Fitting a nanobody to a helix end and strand on a bacterial monooxygenase

The chemical problem at this site was a mixed surface. The end of a helix, an acidic loop and a neighboring strand put greasy side chains, carboxylates and backbone groups close together, so a binder had to cover the nonpolar parts without stranding the polar ones. The target was an antibiotic biosynthesis monooxygenase from an Alphaproteobacteria bacterium, and the binder was a 124-residue nanobody. Every structure and binding outcome here came from computation, and nothing was measured at the bench.

Target sequence: MSCVHTAHLVLKPECIERFKARIRKHAEMCLHVEDGCLDFRTFQDREDPTRFMMFEVYADKDADTVHRNTPHFKQLRGEIDEWVTEREWWFWEEFSET

Starting nanobody: QVQLQESGGGLVQTGGSLRLSCKASGRISDRFLLAWSRQAPGKQREFVASIRRDDGDTYYSGSVKGRFTVSRDNAKETVYLQMNDLKPEDSAVYYCAAKLLGALLPRGEKVIYWGRGTQVTVSS

The two are predicted to dock like this:
Amino acid sequence: MSCVHTAHLVLKPECIERFKARIRKHAEMCLHVEDGCLDFRTFQDREDPTRFMMFEVYADKDADTVHRNTPHFKQLRGEIDEWVTEREWWFWEEFSET
Amino acid sequence: QVQLQESGGGLVQTGGSLRLSCKASGRISDRFLLAWSRQAPGKQREFVASIRRDDGDTYYSGSVKGRFTVSRDNAKETVYLQMNDLKPEDSAVYYCAAKLLGALLPRGEKVIYWGRGTQVTVSS
């Protein structure tokens, strides 16, 4: 059962362009290197340019856990933590009943 | 549904070259990421190289970058791994994989397919 993960970040204004470049590289690495990463998309808020959302799809809960323990995830966090002023994570299940 | 079959493995001396092939049966969507992984005895399977079917974008693990080249032939539904300057630490079973990318996957669909593997042995 696939897992959807959204990460919601607010950046320091001076860090926006660095973050955009860095997160694009991270998304590419996740998609190629992690067997269980099926999608990784990044979005910037339409009104507030400091607000970002990453939309991530993993094959299952185990793949989501593996993602958070990868060296490349830990490296990203080490690089961007000083750029981020707010962060929140949400975990979703697809609603399929109609 | 996709079935994958690797070929081209064998015994080679250090510094030598091998070319692995992975033939896919069935229809391959442009949304697939095609990848090579390997597993040595007593070790976890590790990523080697990948290529997107749609645009040919490639990615390599640090241990093989500069020595290995992944490529694809969409007309033949085949992905290749050219392995040059082989080292004893490259010895492993090499697996081909096809991973279906995207957020809007049908519920219950298989999203990653694995081949049976081909043995590569690099002798000193």
């Amino acid at each position: 059962m696939s897992c959807v993960h959204t990460a919601h970040l607010v950046l320091k204004p001076e860090c926006i362009e660095r973050f955009k470049a860095r997160i694009r590289k991270h998304a590419e690495m996740c998609l190629h290197v992690e067997d269980g990463c099926l999608d990784f998309r990044t979005f910037q808020d339409r009104e507030d340019p400091t607000r970002f959302m990453m939309f991530e799809v993993y094959a299952d809960k185990d793949a989501d856990t593996v993602h958070r323990n990868t060296p490349h995830f830990k490296q990203l966090r080490g690089e961007i933590d000083e750029w981020v002023t707010e962060r929140e994570w949400w975990f979703w299940e697809e609603f399929s009943e109609t | 549904q996709v079935q994958l079959q690797e070929s081209g493995g064998g015994l080679v001396q250090t510094g030598g070259s091998l070319r692995l092939s992975c033939k896919a049966s069935g229809r391959i969507s442009d949304r697939f990421l095609l990848a090579w992984s390997r597993q040595a005895p007593g070790k976890q399977r590790e990523f080697v190289a990948s290529i997107r079917r749609d645009d040919g974008d490639t990615y390599y693990s640090g241990s093989v970058k500069g020595r290995f080249t992944v490529s694809r032939d969409n007309a033949k539904e085949t992905v290749y791994l050219q392995m040059n300057d082989l080292k004893p630490e490259d010895s492993a079973v090499y697996y081909c994989a096809a991973k279906l990318l995207g957020a809007l996957l049908p519920r219950g669909e298989k999203v990653i397919y694995w081949g049976r593997g081909t043995q590569v042995t690099v002798s000193s």

Numbering runs straight along each chain, with no antibody scheme, and every swap was in the binder. In the starting model, the binder's L33, F47, S50 and Y59 gathered around the target's H32, while its R45 formed a salt bridge with target D35. The long CDR3 loop ran past target L38.

Mutant 1. L105M, V111L and I112Y were made together in CDR3. The original L105 only grazed the target's L38, V111 rested against that same leucine, and I112 lay against target D35. Against the target, this form was predicted to perform worse than the starting design. It could not be placed reliably, so there were no new contacts to read. Enlarging neighbors 111 and 112 at once may have crowded the loop, but no single swap could be blamed.

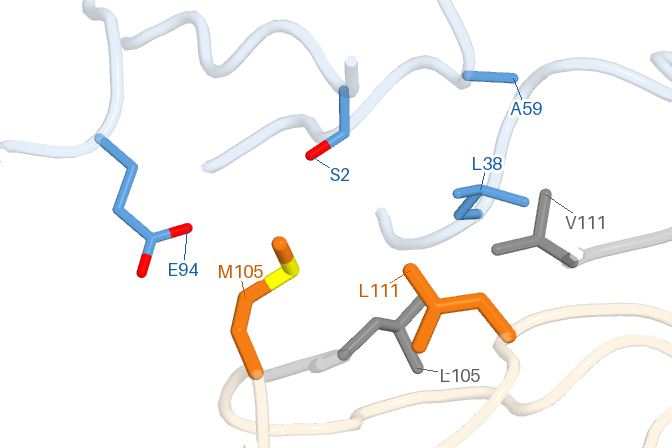
V111L and L105M near target S2, L38, A59 and E94, with old side chains in gray, new ones in orange and target residues in blue. Dashes in these pictures mark polar contacts in a single prediction; a bond that most other predictions lack is treated as absent in the text.

Mutant 2. P106R and R107P exchanged adjacent CDR3 residues, neither of which had a lasting contact with the target. Within the binder, the change left predicted affinity about where it was, and it was not kept. The new residues also stayed clear of the target, while binder A103 lost its backbone hydrogen bond to target D39 and its contact with target F55. Moving the proline probably reshaped the loop at little net cost.

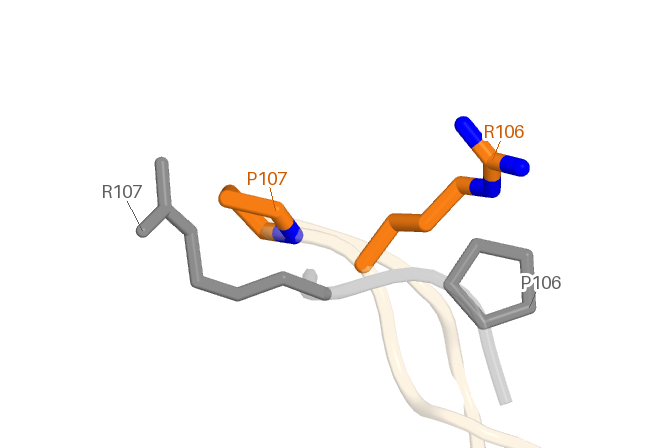
R107P and P106R, with the old binder laid onto the new pose and no target residue close enough to draw.

Mutant 3. Y59Q in CDR2 was paired with L100V in CDR3. Y59 had covered the target's M29, H32 and V33, whereas L100 just brushed target L38. With these swaps, the binder's computed affinity fell, and no dependable complex emerged. Glutamine offers no broad, flat face to lay over a helix, which made it the likelier culprit, though L100V was not tested separately.

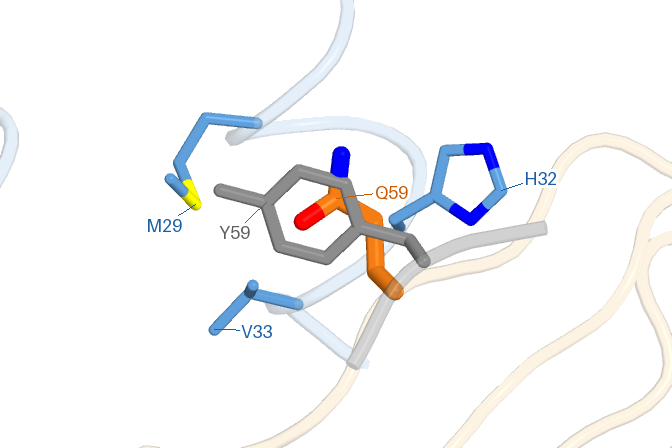
Y59Q beside target M29, H32 and V33.

Mutant 4. Y59L came with G102H. The tyrosine sat on the target's helix, and G102 made a backbone-to-backbone hydrogen bond with target L38. The pair made predicted binding much weaker, leaving no trustworthy pose. Leucine kept some of the tyrosine's greasiness but lost its ring and reach. Histidine added bulk where the two backbones approached closely, so either swap could have done the damage.

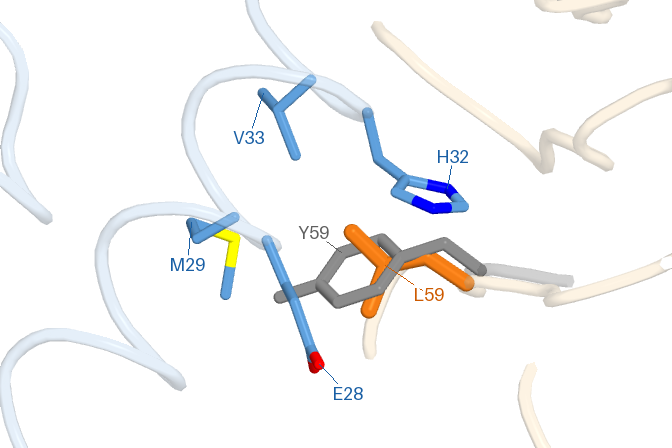
Y59L beside target E28, M29, H32 and V33.

Mutant 5. R52H and A103R were next. R52, in CDR2, had only glancing contact with target L31 and H32. A103 hydrogen-bonded through its backbone to target D39 and touched target F55. Going by the prediction, this binder might well bind the target less avidly. Its position on the target was uncertain. An arginine near D39 looks attractive on paper, but it may have been too large for the alanine's spot, and the effect of R52H could not be separated out.

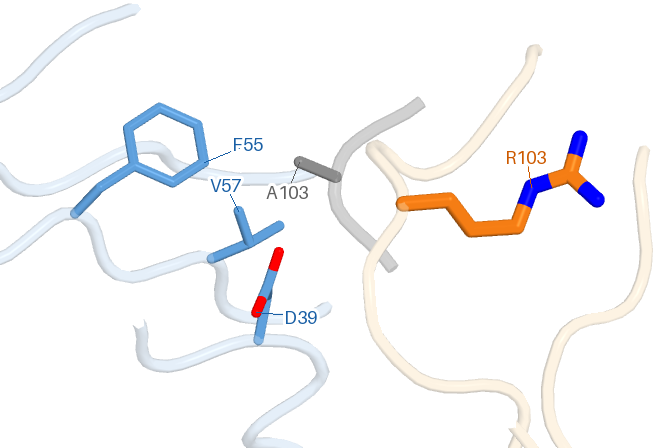
A103R near target D39, F55 and V57.

Mutant 6. K99V was made alone. This CDR3 lysine hydrogen-bonded to the backbone of target L31, E34 and C37 and lay against target D35 and L38. The variant's modelled grip loosened, and it found no convincing pose. A lysine's ammonium group suits the carbonyl oxygens left exposed where a helix ends. Valine can neither reach that far nor donate a hydrogen bond from its side chain, so it probably removed an anchor.

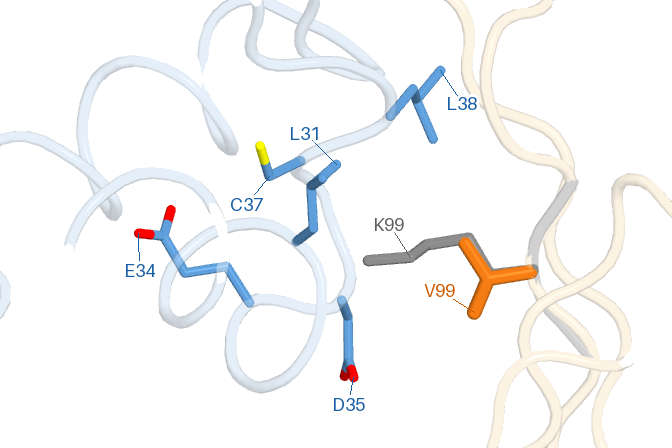
K99V, laid onto the earlier design's pose, with target L31, E34, D35, C37 and L38.

Mutant 7. Y59V changed only the tyrosine that spanned target M29, H32 and V33. This form was predicted to perform worse against the target than the best design so far, still the starting one. Again the complex was poorly defined, but this time position 59 alone was responsible. Taken with the glutamine and leucine mutants, that suggested the patch needed a large aromatic face, and that being nonpolar was not enough.

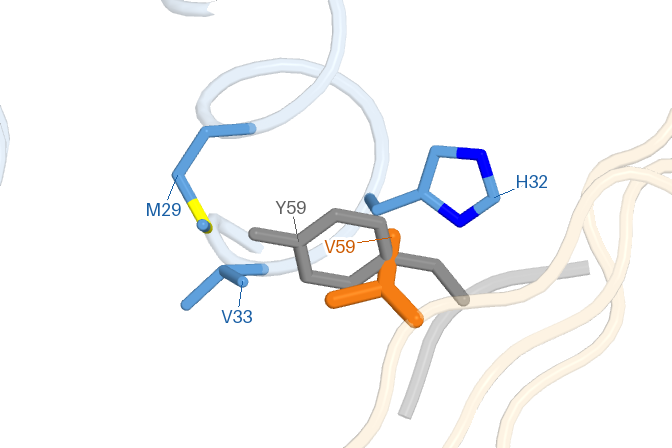
Y59V beside target M29, H32 and V33.

Mutant 8. L33D in CDR1 was combined with D57E in CDR2. Binder L33 leaned on target H32, and D57 sat near the like-charged target E28. The change sharply decreased the binder's predicted affinity, and no reliable arrangement was found. One swap put a carboxylate into a packed position, and the other lengthened an acid already close to another acid. Both plausibly suited this acidic surface poorly.

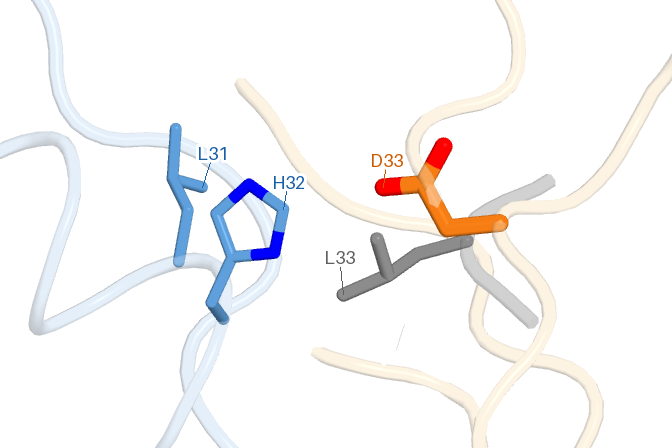
L33D, laid onto the earlier design's pose, with target L31 and H32.

Mutant 9. L105V was made along with the P106R and R107P exchange. L105 had only skimmed target L38, and the other two had no persistent partners. With these three swaps, predicted affinity rose, and this became the best design so far. V105 settled against target S2, binder L104 reached target V57, and K99 added packing with target C37. A103 again gave up target D39 and F55. Since the exchange alone had been roughly neutral, L105V appeared to supply the gain, at least in this rearranged loop. The shorter side chain may have let the loop sit closer to the target's N-terminus.

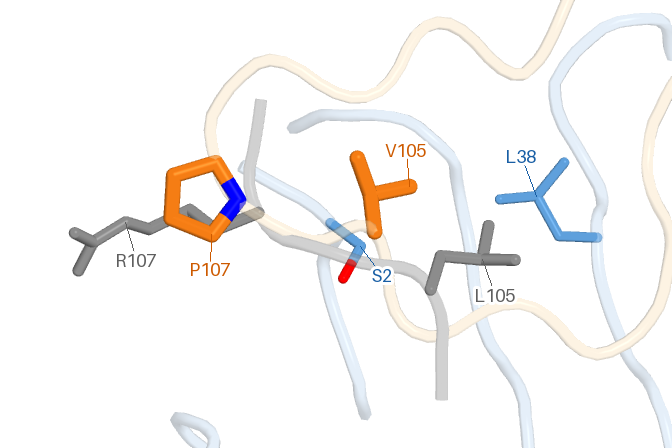
L105V and R107P near target S2 and L38, with the old binder laid onto the new pose.

Mutant 10. L100G, L101F and V105T were added to that design. L100 was at the fringe of target L38, L101 contacted target L31 and L38, and V105 touched target S2. The swaps made computed binding weaker and were dropped. F101 kept the leucine's partners, G100 stayed marginal, and T105 formed hydrogen bonds with target S2. Binder L33 and I112 picked up target L31 and D35 respectively, while Y59 lost target E28 and K99 lost its packing with target C37. These trades did not clearly explain the decline, although a glycine could have made the loop floppier.

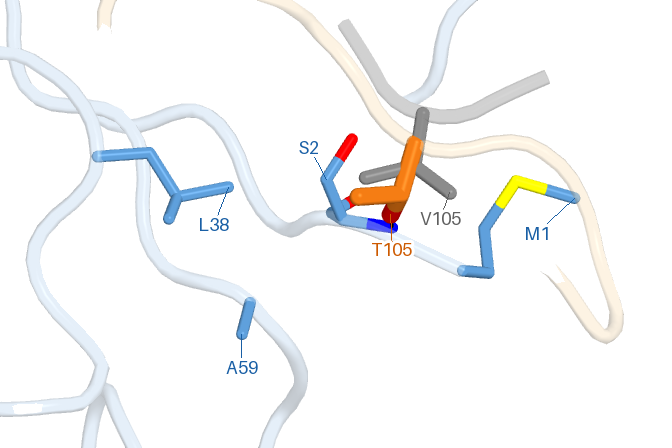
V105T among target M1, S2, L38 and A59.

Mutant 11. Y59L, L101W and V105L were tried together. In the best design so far, Y59 stretched across target E28, M29, H32 and V33, L101 met target L31 and L38, and V105 met target S2. The prediction was that this binder might well bind far less avidly. It had no credible pose. The mutant removed the ring from 59, undid the apparently helpful swap at 105 and put a very large side chain at 101, any of which could have contributed.

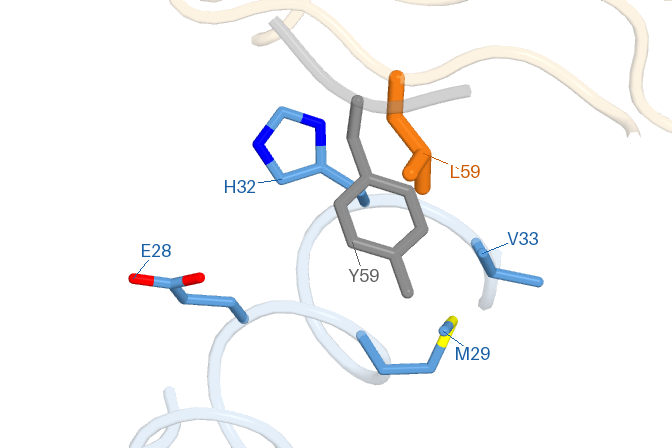
Y59L beside target E28, M29, H32 and V33.

Mutant 12. L101P and V105F replaced the leucine lying against target L31 and L38 and the valine next to target S2. The variant's predicted grip loosened greatly, and its placement became unreliable. Proline could have distorted the backbone just before G102, which bonded to target L38. Phenylalanine may also have been too bulky for the valine's place.

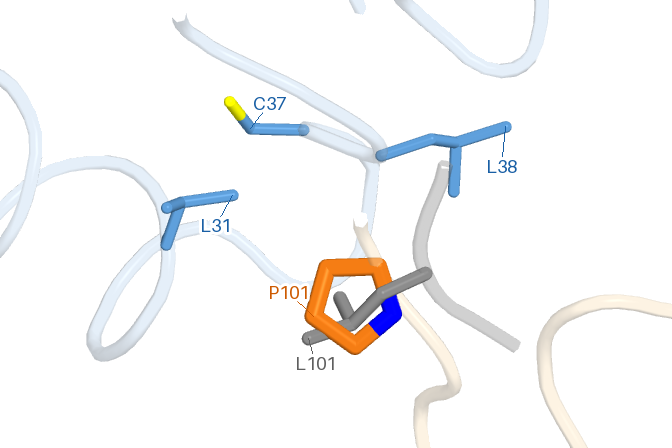
L101P near target L31, C37 and L38.

Mutant 13. V111Y was a single swap at the valine resting on target L38. Against the target, this form was predicted to outperform the best design so far, and it took over that role. Y111 kept L38 and extended to target A59. Binder L104 replaced V105 against target S2, I112 regained target D35, and K99 lost its packing with target C37. The ring probably helped by covering a nonpolar stretch that valine was too short to span.

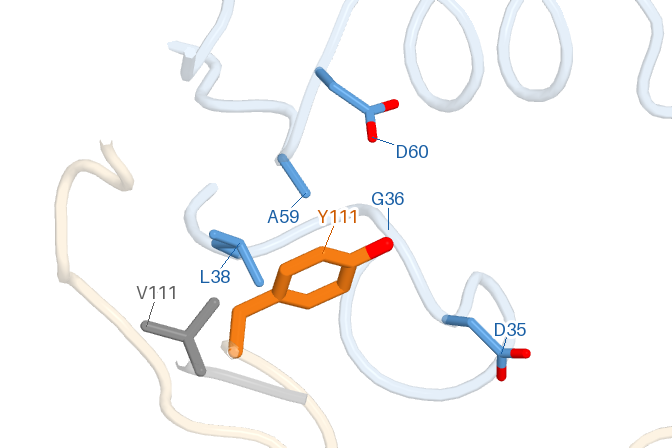
V111Y among target D35, G36, L38, A59 and D60.

Mutant 14. D54S and A103I followed. D54, in CDR2, had no regular target partner, and A103 by then only brushed target S2, L38 and V57. The change increased the binder's modelled affinity, and both swaps were carried forward. S54 stayed out of contact, and I103 only grazed target L38 and V57. Elsewhere, binder R52 gained a salt bridge with target E28 and D57 a hydrogen bond to target H32, while Y59 lost E28. Any benefit therefore seemed indirect, perhaps from less negative charge facing an acidic site or from a better-set loop.

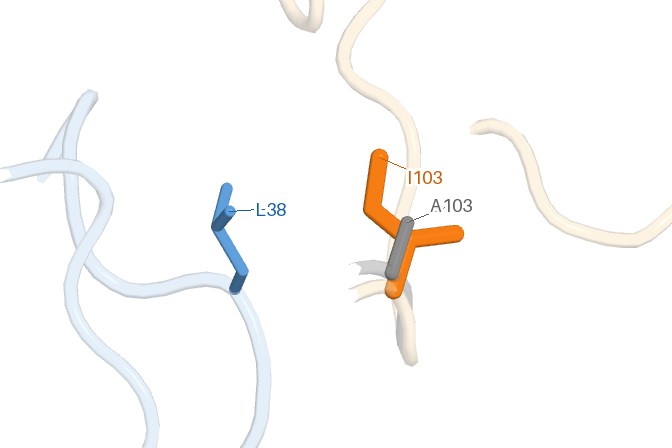
A103I near target L38.

Mutant 15. R52K and L101I were both conservative swaps. R52 held the salt bridge with target E28, and L101 at this stage leaned on target L38. With the pair, the binder's expected affinity rose, making this the best design so far. K52 lay against target H32 in place of the salt bridge, and I101 touched target L31 instead of L38. Binder Y59 recovered target E28, and D57 lost its hydrogen bond to H32. A snugger fit along the helix may have outweighed the lost polar contacts, though neither swap could be credited alone.

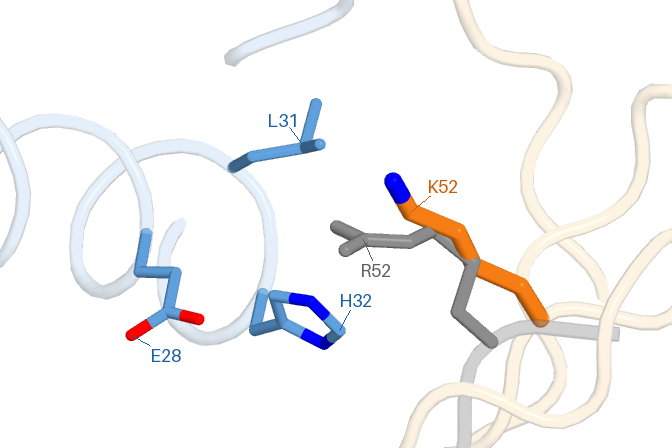
R52K beside target E28, L31 and H32.

Mutant 16. Y111R replaced the tyrosine lying across target L38 and A59. The swap made predicted binding much weaker and was discarded. R111 still touched L38 and hydrogen-bonded to target S2, but it no longer covered A59. Binder L104 came away from target S2 and E94, and V105 lost its backbone-to-backbone hydrogen bond with S2. The arginine seemed to compete with its own loop for S2 while giving up the ring's nonpolar coverage.

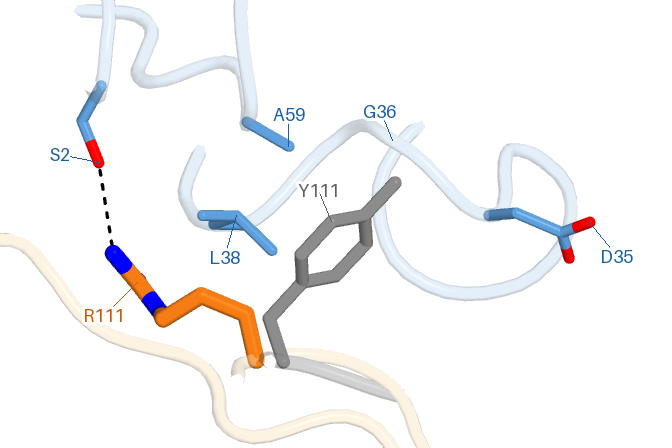
Y111R among target S2, D35, G36, L38 and A59.

The best design overall was mutant 15, which carried R52K, D54S, L101I, A103I, L105V, P106R, R107P and V111Y. It was predicted to bind far better than the starting nanobody, with a confidently modelled interface.

Final nanobody: QVQLQESGGGLVQTGGSLRLSCKASGRISDRFLLAWSRQAPGKQREFVASIKRSDGDTYYSGSVKGRFTVSRDNAKETVYLQMNDLKPEDSAVYYCAAKLIGILVRPGEKYIYWGRGTQVTVSS

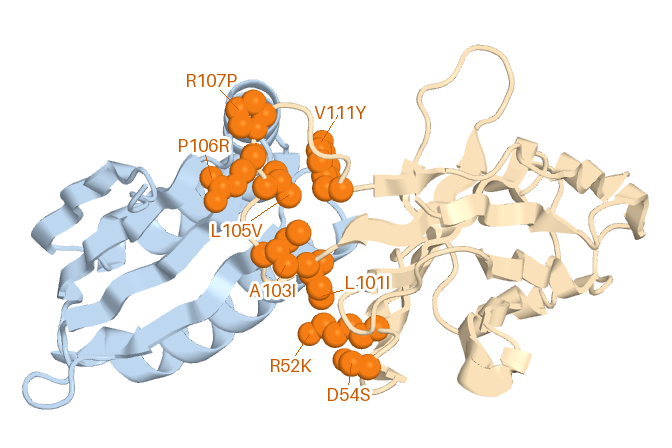
The whole final complex, with the target in pale blue, the binder in pale orange and the side chains that differ from the start as orange spheres.

For this target, the predictions favor a lysine at binder position 99 to meet the backbone of target L31, E34 and C37. They also favor tyrosines at 59, over the target's M29, H32 and V33, and at 111, over its L38 and A59. Single swaps support all three choices. The final model also surrounded target H32 with binder L33, F47, S50 and K52, and target D35 with binder R45, I112 and W114, although most of those were never varied.

Along CDR3, the predictions lean toward a medium aliphatic side chain at 101, glycine at 102 beside target L38, and a compact valine at 105. Together with L104 and P107, that valine seated the loop against the target's N-terminus. The clearest things to avoid are valine at 59 or 99 and arginine at 111. Acid at 33, proline at 101 and bulky rings at 101, 102 or 105 are also suspect, but were only tried alongside other swaps. A new hydrogen bond or a preserved salt bridge was, by itself, a poor guide to predicted binding.